Q: The target is ribosome maturation factor RimM from Colwelliaceae: MSTENQITLGKVGAVYGIKGWLRIHSFTDDPDAILDYFPWSLKLGNKTQTVEITDWRKHNKGLIVKVAGIDDRDVAQKLVSSEILVDESRLPELPEGDFYWRDLIGMKVVTNKGYDMGVVSDLLETGANDVLVVKANLNDGFGKKERLIPYTVGEAVESVSVENKQICVDWDPGF

The starting design is a 75-residue minibinder: GAEEYIRIMERLVEKIKDERYREVQMVYIEFLIWQLRKIKRGELSEAEVRRFYRDARKAIRAMREAIEEERRAEQ

Co-folded model of the target and the binder:
């Protein structure tokens, strides 16, 4: 399966300016590291395309890039929210307990008391730690459609099991 | 102290116009309040306490930048 060969290292953010520049949200600890993993594949929905990056620069503590052949903001807008995929063989080892964003999506979330919170559907930024968006089960006992749970391993998140595709949290299901 | 950081965050979050971002930051503030209670009970290590302050400062900075960006977008 193609997803087993590729890993999400970032996400295309907002258009910057009118000349086709795009903000990049890097998931790598070193924000420049994502630039070492060309070529990028951009996935949006069920569409995937390989792109060439022709220029990049730091701007307002973020990374902006220029994609070959995209020179105006209306065309660039069509790439916003794309996942940035690279071949997983290109990746250096991760510290124990760290996971790429793509690996967390789809994991089942349970409390340390056994309550099924739902399934991770997204991550959102705070500037510090990301927050898991956990889509609640349809018949959720607390009437939640979703839960927002800080991804803080050793604090709100007690453990992450790759084998069982499960995250154990210390979090109030009624919150 | 730690309570002051929480009060700053609570004031900042009320200024955020993006409703989804405000919701995310409100949840994060509740997490930090929970950690603050552990600090008061002596339940966190020194490393965990340092992480609390670092993370609070990072979130404060991010919210200030978001508020300023919203302000510029209205001009």

Where does it sit on the target?

A: Its second helix lies across a largely nonpolar patch formed by target L124, V131, L148, P150, W171 and F175. Around this are the target's T126–N129 loop and its acidic E146, E155 and D170. The binder's third helix adds contacts along the edge. All structures and binding outcomes here are computed predictions, and none has been measured.

Q: What does E48→L + E65→P do to the binder?

A: The design ranks far worse than the start and has no reliable placement on the target. Neither third-helix glutamate makes a steady target contact, so lost contacts don't explain it. Proline may disrupt the helix.

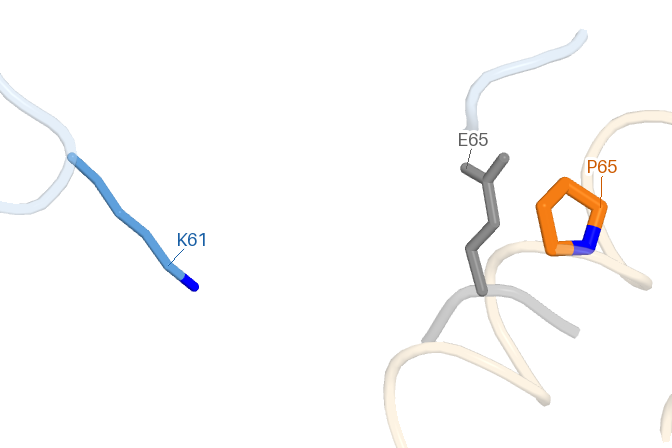
Binder E65→P near target K61, with the old side chain gray, the new one orange and target residues blue. Each close-up shows one of several predicted models, with close polar atoms joined by dashes; some don't hold up in repeat predictions, and the text doesn't count them.

Q: What about R20→N + Q25→Y?

A: Predicted binding is far weaker. Originally, binder R20 rests against target L124 and forms a salt bridge with E146, while binder Q25 hydrogen-bonds to the target's T126 backbone. Asparagine lacks arginine's reach and charge, and tyrosine may crowd the loop, but the new arrangement is too uncertain to tell.

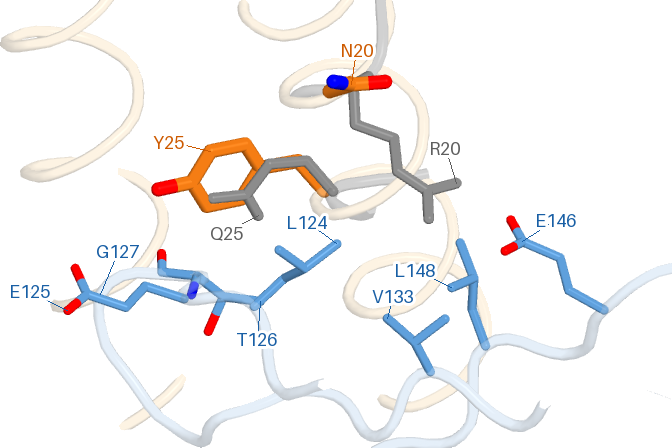
Binder R20→N + Q25→Y overlaid on the earlier pose, beside target L124, T126 and E146.

Q: And R20→H + E30→M?

A: This also ranks far worse, with no dependable docking. Histidine probably cannot keep the salt bridge to target E146, although binder E30, which lies against target F175, changes too.

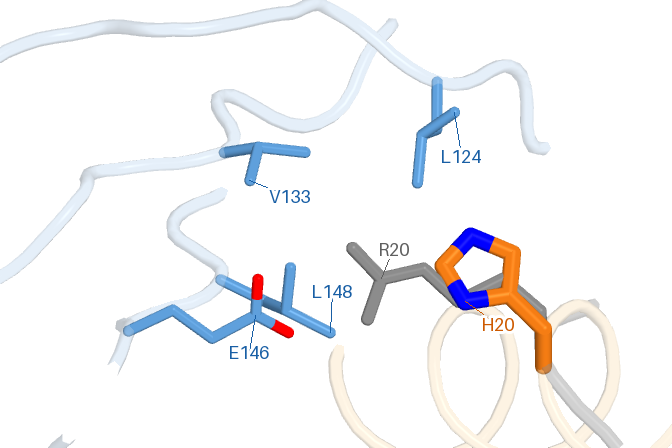
Binder R20→H overlaid on the earlier pose, near target L124 and E146.

Q: How does V24→A + A59→Y fare?

A: It ranks far worse than the start. Binder A24 still meets target L124 and V131, though with less nonpolar bulk. Binder Y59 presses on target A128 and hydrogen-bonds to N129, where alanine only grazes the loop. The binder shifts, and its Y28 loses its own hydrogen bond to target N129. Either replacement could be responsible.

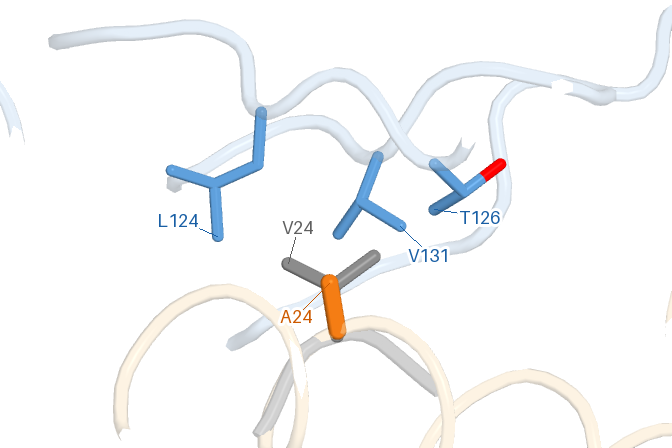
Binder V24→A by target L124, T126 and V131, with the old binder overlaid on the new pose.

Q: What happens with E23→Q + E30→Y?

A: The design ranks better and becomes the current lead, so both replacements carry forward. Binder Q23 keeps the contact with target L148 while removing a negative charge near target E146. Binder Y30 reaches target W171 as well as F175. Less repulsion and better aromatic packing are both plausible reasons, and their shares can't be separated.

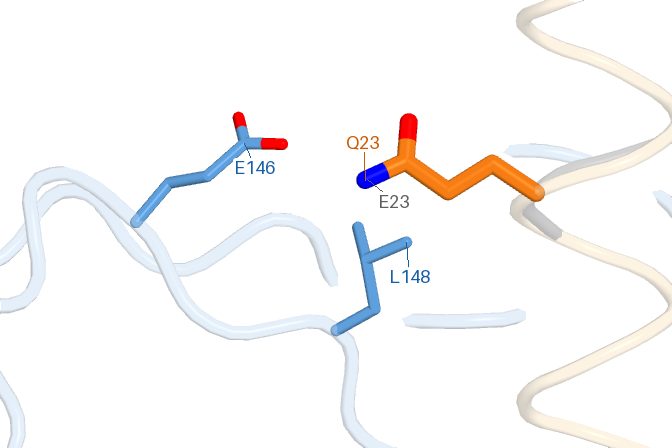
Binder E23→Q by target E146 and L148, with the old binder overlaid on the new pose.

Q: From there, what about V24→I + E69→D?

A: Predicted binding is much weaker than for the current lead, and the placement is uncertain. Binder V24 fits against target L124 and V131, where an extra carbon may not have room. Shortening binder E69 could also break its salt bridge to target R23.

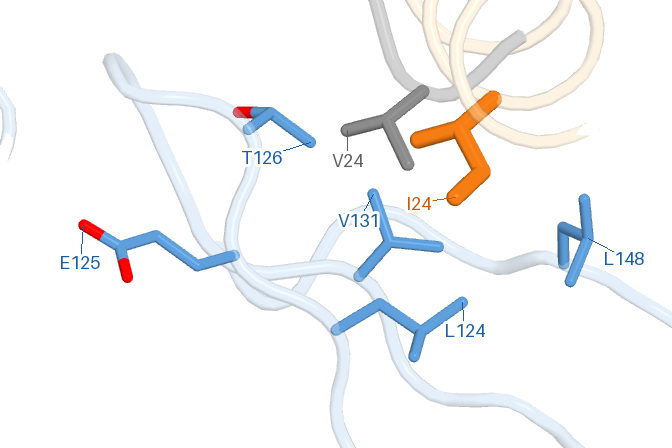
Binder V24→I among target L124, V131 and L148.

Q: And Y30→E + F31→D?

A: It ranks far worse, with no trustworthy bound arrangement. In the current lead, binder Y30 covers target W171 and F175, and binder F31 touches target P150, T152, E155, A156 and W171. Replacing both rings with acids probably sacrifices that packing and brings negative charge close to target E155.

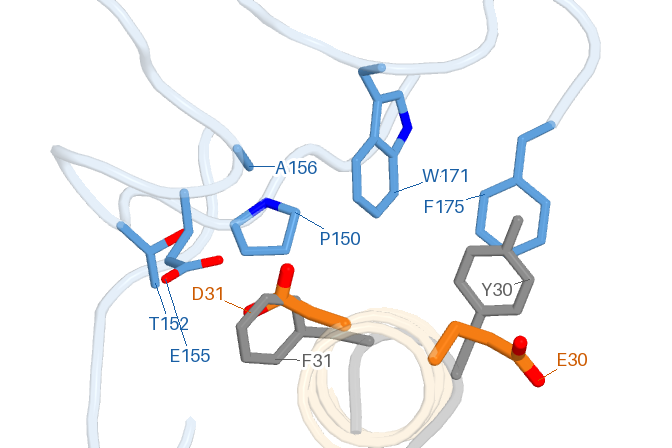
Binder Y30→E + F31→D near target P150, E155, W171 and F175.

Q: What does R20→F + E69→Y give?

A: Much weaker predicted binding, without a clear placement. Both original binder residues form salt bridges, R20 with target E146 and E69 with target R23. Neutral rings can supply neither, which may explain the drop.

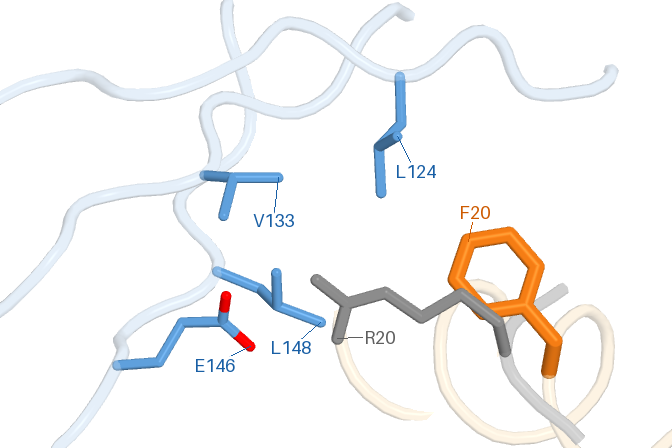
Binder R20→F beside target L124, V133, E146 and L148.

Q: How about Q23→E + Y30→M?

A: The design ranks worse than the current lead. Negative charge returns beside target E146, and binder M30 touches target F175 but misses W171. Binder W34 also loses contact with target A156 and D170. Still, this design docks, and it differs from the earlier R20→H + E30→M design only in keeping R20. That points to R20→H as the reason the earlier placement is unreliable.

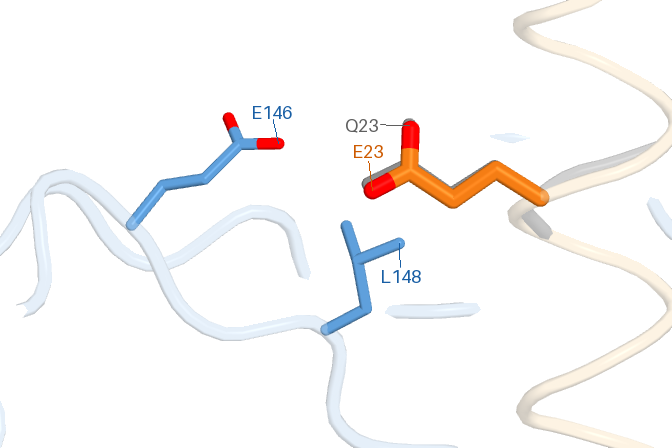
Binder Q23→E next to target E146 and L148.

Q: What comes of Y28→F + A62→I?

A: It ranks far worse. Binder Y28 nestles against target T126, A128, N129 and P150 and hydrogen-bonds to N129. Phenylalanine, lacking the hydroxyl, loses that bond and touches only A128 and N129. Binder I62 presses on target G127 and A128, where alanine hardly meets the loop, so added bulk may contribute too.

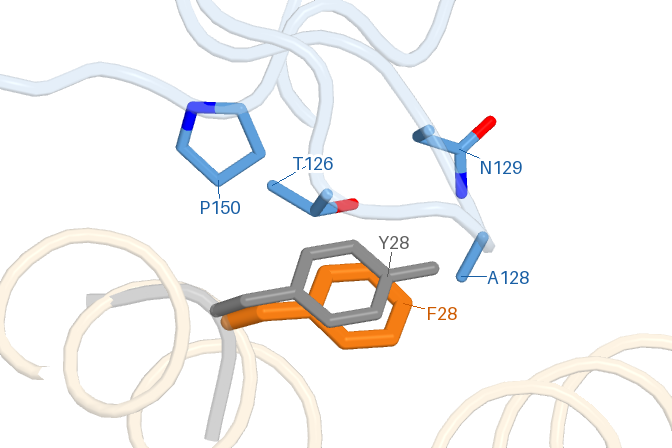
Binder Y28→F among target T126, A128, N129 and P150.

Q: And Y28→S + W34→Y?

A: Predicted binding is far weaker, and no convincing complex emerges. Serine is probably too short to fill binder Y28's place by the target loop. Tyrosine also offers less surface than binder W34, which spans target E155, A156, D170 and W171.

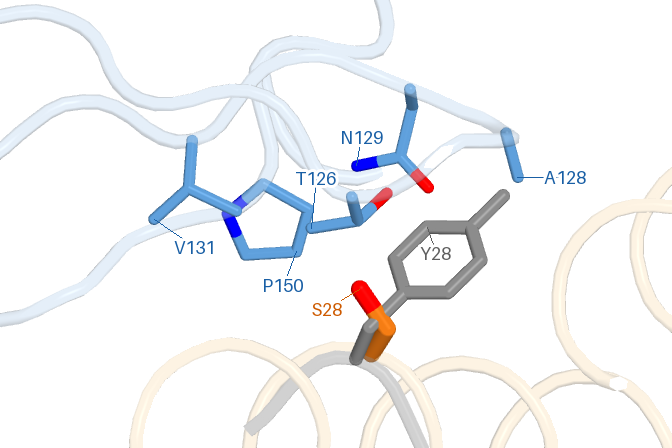
Binder Y28→S near target T126, N129, V131 and P150.

Q: What about Y28→W + A59→F?

A: This ranks far worse than the current lead. Binder W28 touches target N129, D130, P150 and T152, and hydrogen-bonds to the D130 backbone instead of N129. Binder F59 leans on target A128 and N129. New contacts also form elsewhere, but binder Q25 loses target T126 and binder Q23 loses target L148. The larger rings may push the helix out of its seat.

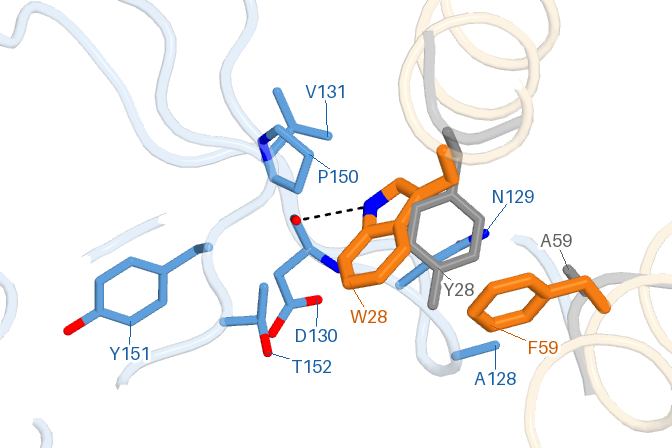
Binder Y28→W + A59→F by target A128, N129, D130 and P150.

Q: How does Y28→E + A62→S do?

A: Its predicted binding is much weaker. Binder E28 still touches and hydrogen-bonds to target N129, but loses T126, A128 and P150, and binder Q25 lets go of target T126. Binder S62, like alanine, only brushes the loop. This suggests that the hydrogen bond is not enough without the ring's packing.

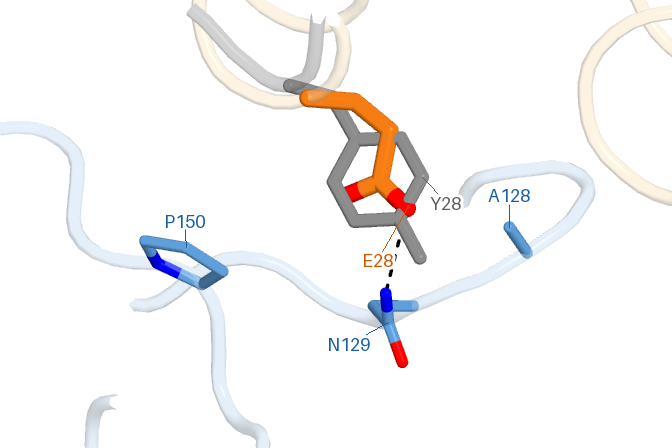
Binder Y28→E by target A128, N129 and P150, with the old binder overlaid on the new pose.

Q: And Y28→A + W34→H?

A: The design ranks far worse and cannot be placed with confidence. Alanine has neither the ring nor the hydroxyl that binder Y28 presents to target N129, and histidine likely covers less of the target around D170 and W171 than tryptophan does.

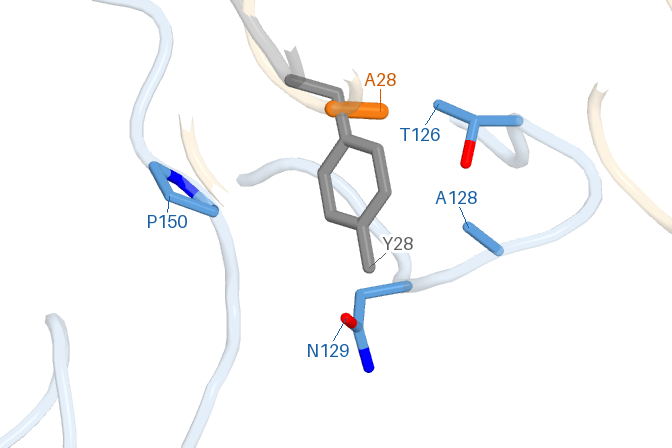
Binder Y28→A near target T126, A128, N129 and P150.

Q: What happens with R20→T + E65→D?

A: Predicted binding is far weaker than for the current lead, and the binder's position is unclear. Threonine is short and uncharged, so it cannot reproduce binder R20's salt bridge to target E146 and may miss L124 too. Binder E65 only skims target N60, which makes the loss of arginine the likelier cause, though aspartate also tends to suit a helix less well than glutamate.

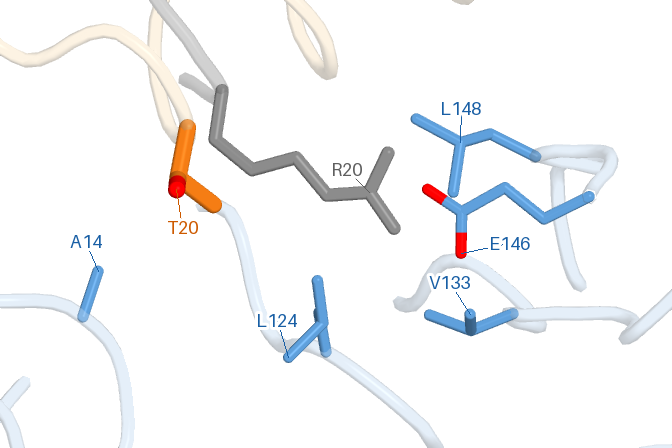
Binder R20→T near target L124, V133, E146 and L148.

Q: What does F31→H + W34→R do?

A: Predicted binding is stronger, and this becomes the current lead, with Q23 and Y30 retained. Binder H31 keeps most of phenylalanine's packing, including target P150 and W171, and adds hydrogen bonds to target T152 and E155. Binder R34 gives up target E155 and A156 but stays against W171, and gains a salt bridge to D170 and a hydrogen bond to its backbone.

Binder R51 also gains a hydrogen bond to the target's V153 backbone, although binder D55 now sits near the like-charged target E155. Polar partners seem to suit this acidic edge, but neither replacement can be credited alone.

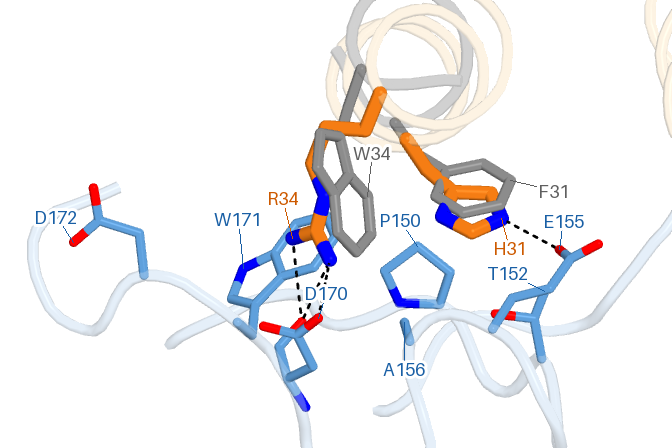
Binder F31→H + W34→R by target P150, T152, E155, D170 and W171.

Q: How does R34→N + A73→G compare?

A: It ranks worse than the current lead. Binder N34 makes no lasting target contact, so the salt bridge and backbone hydrogen bond to target D170 are gone, along with the packing against W171. Near the end of the third helix, binder G73 loses alanine's faint touch on target Y16. The losses at position 34 seem the likelier explanation, although glycine may also loosen the helix.

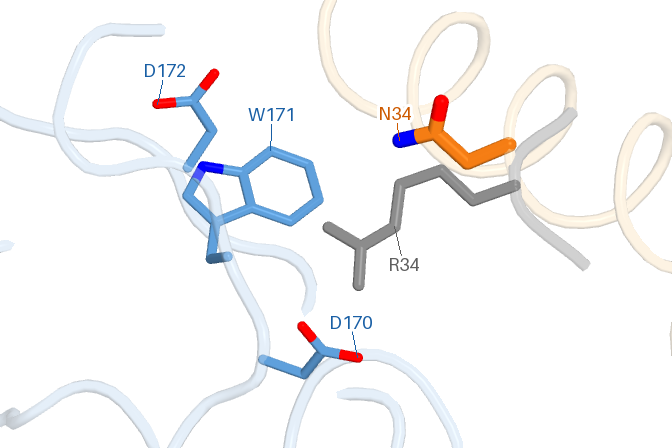
Binder R34→N beside target D170, W171 and D172.

Q: And D18→Q + Y21→N?

A: Predicted binding is much weaker, and the design has no dependable placement. In the current lead, binder D18 lies in a loop without a steady target partner, and binder Y21 only brushes target E125 and T126. These contacts don't explain so large a drop. The replacements might disturb the start of the binder's second helix.

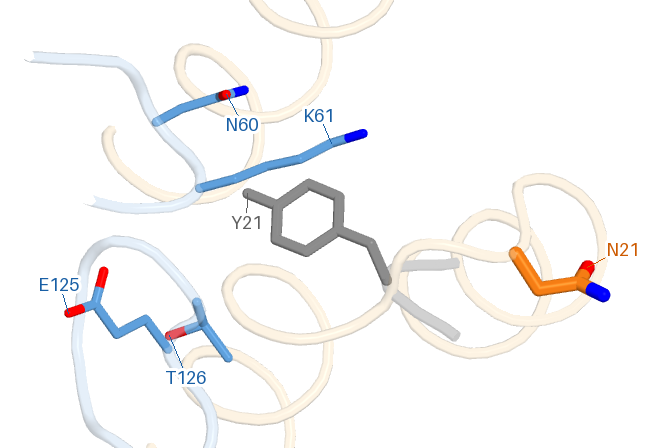
Binder Y21→N overlaid on the earlier pose, near target N60, K61, E125 and T126.

Q: Which design ranks best overall?

A: The one carrying E23→Q + E30→Y + F31→H + W34→R, all on the second helix. It ranks far better than the start, and its interface is predicted with confidence.

Its sequence is: GAEEYIRIMERLVEKIKDERYRQVQMVYIYHLIRQLRKIKRGELSEAEVRRFYRDARKAIRAMREAIEEERRAEQ

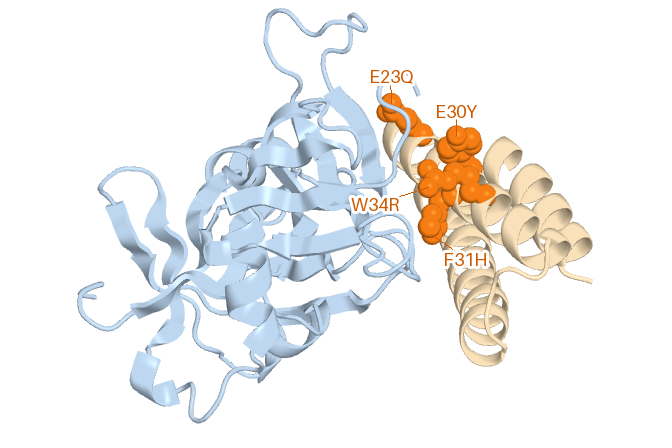
The whole final complex, with the target pale blue, the binder pale orange and the side chains that differ from the start as orange spheres.

Q: So what does this target want from a binder?

A: The predictions favor a helix that covers the nonpolar patch and offers polar partners to its acidic rim. In the middle, binder V24 and V27 supply compact nonpolar side chains against target L124, V131, L148 and P150, and binder Y30 lays a ring on target W171 and F175. At the target's T126–N129 loop, binder Q25 hydrogen-bonds to the backbone, while binder Y28 provides both ring packing and a hydrogen bond.

Along the rim, they favor long, positive side chains, with binder R20 facing target E146 and binder R34 facing target D170. They also favor a neutral glutamine at binder position 23, and a ring at position 31 that can hydrogen-bond to target T152 and E155.

Because the replacements come in pairs, lessons about single positions are inferences. With that caution, the predictions argue against acids at binder positions 23, 30 and 31, replacing R20 or Y28, resizing V24, adding bulk at positions 59 and 62 beside the target loop, and putting proline inside a helix.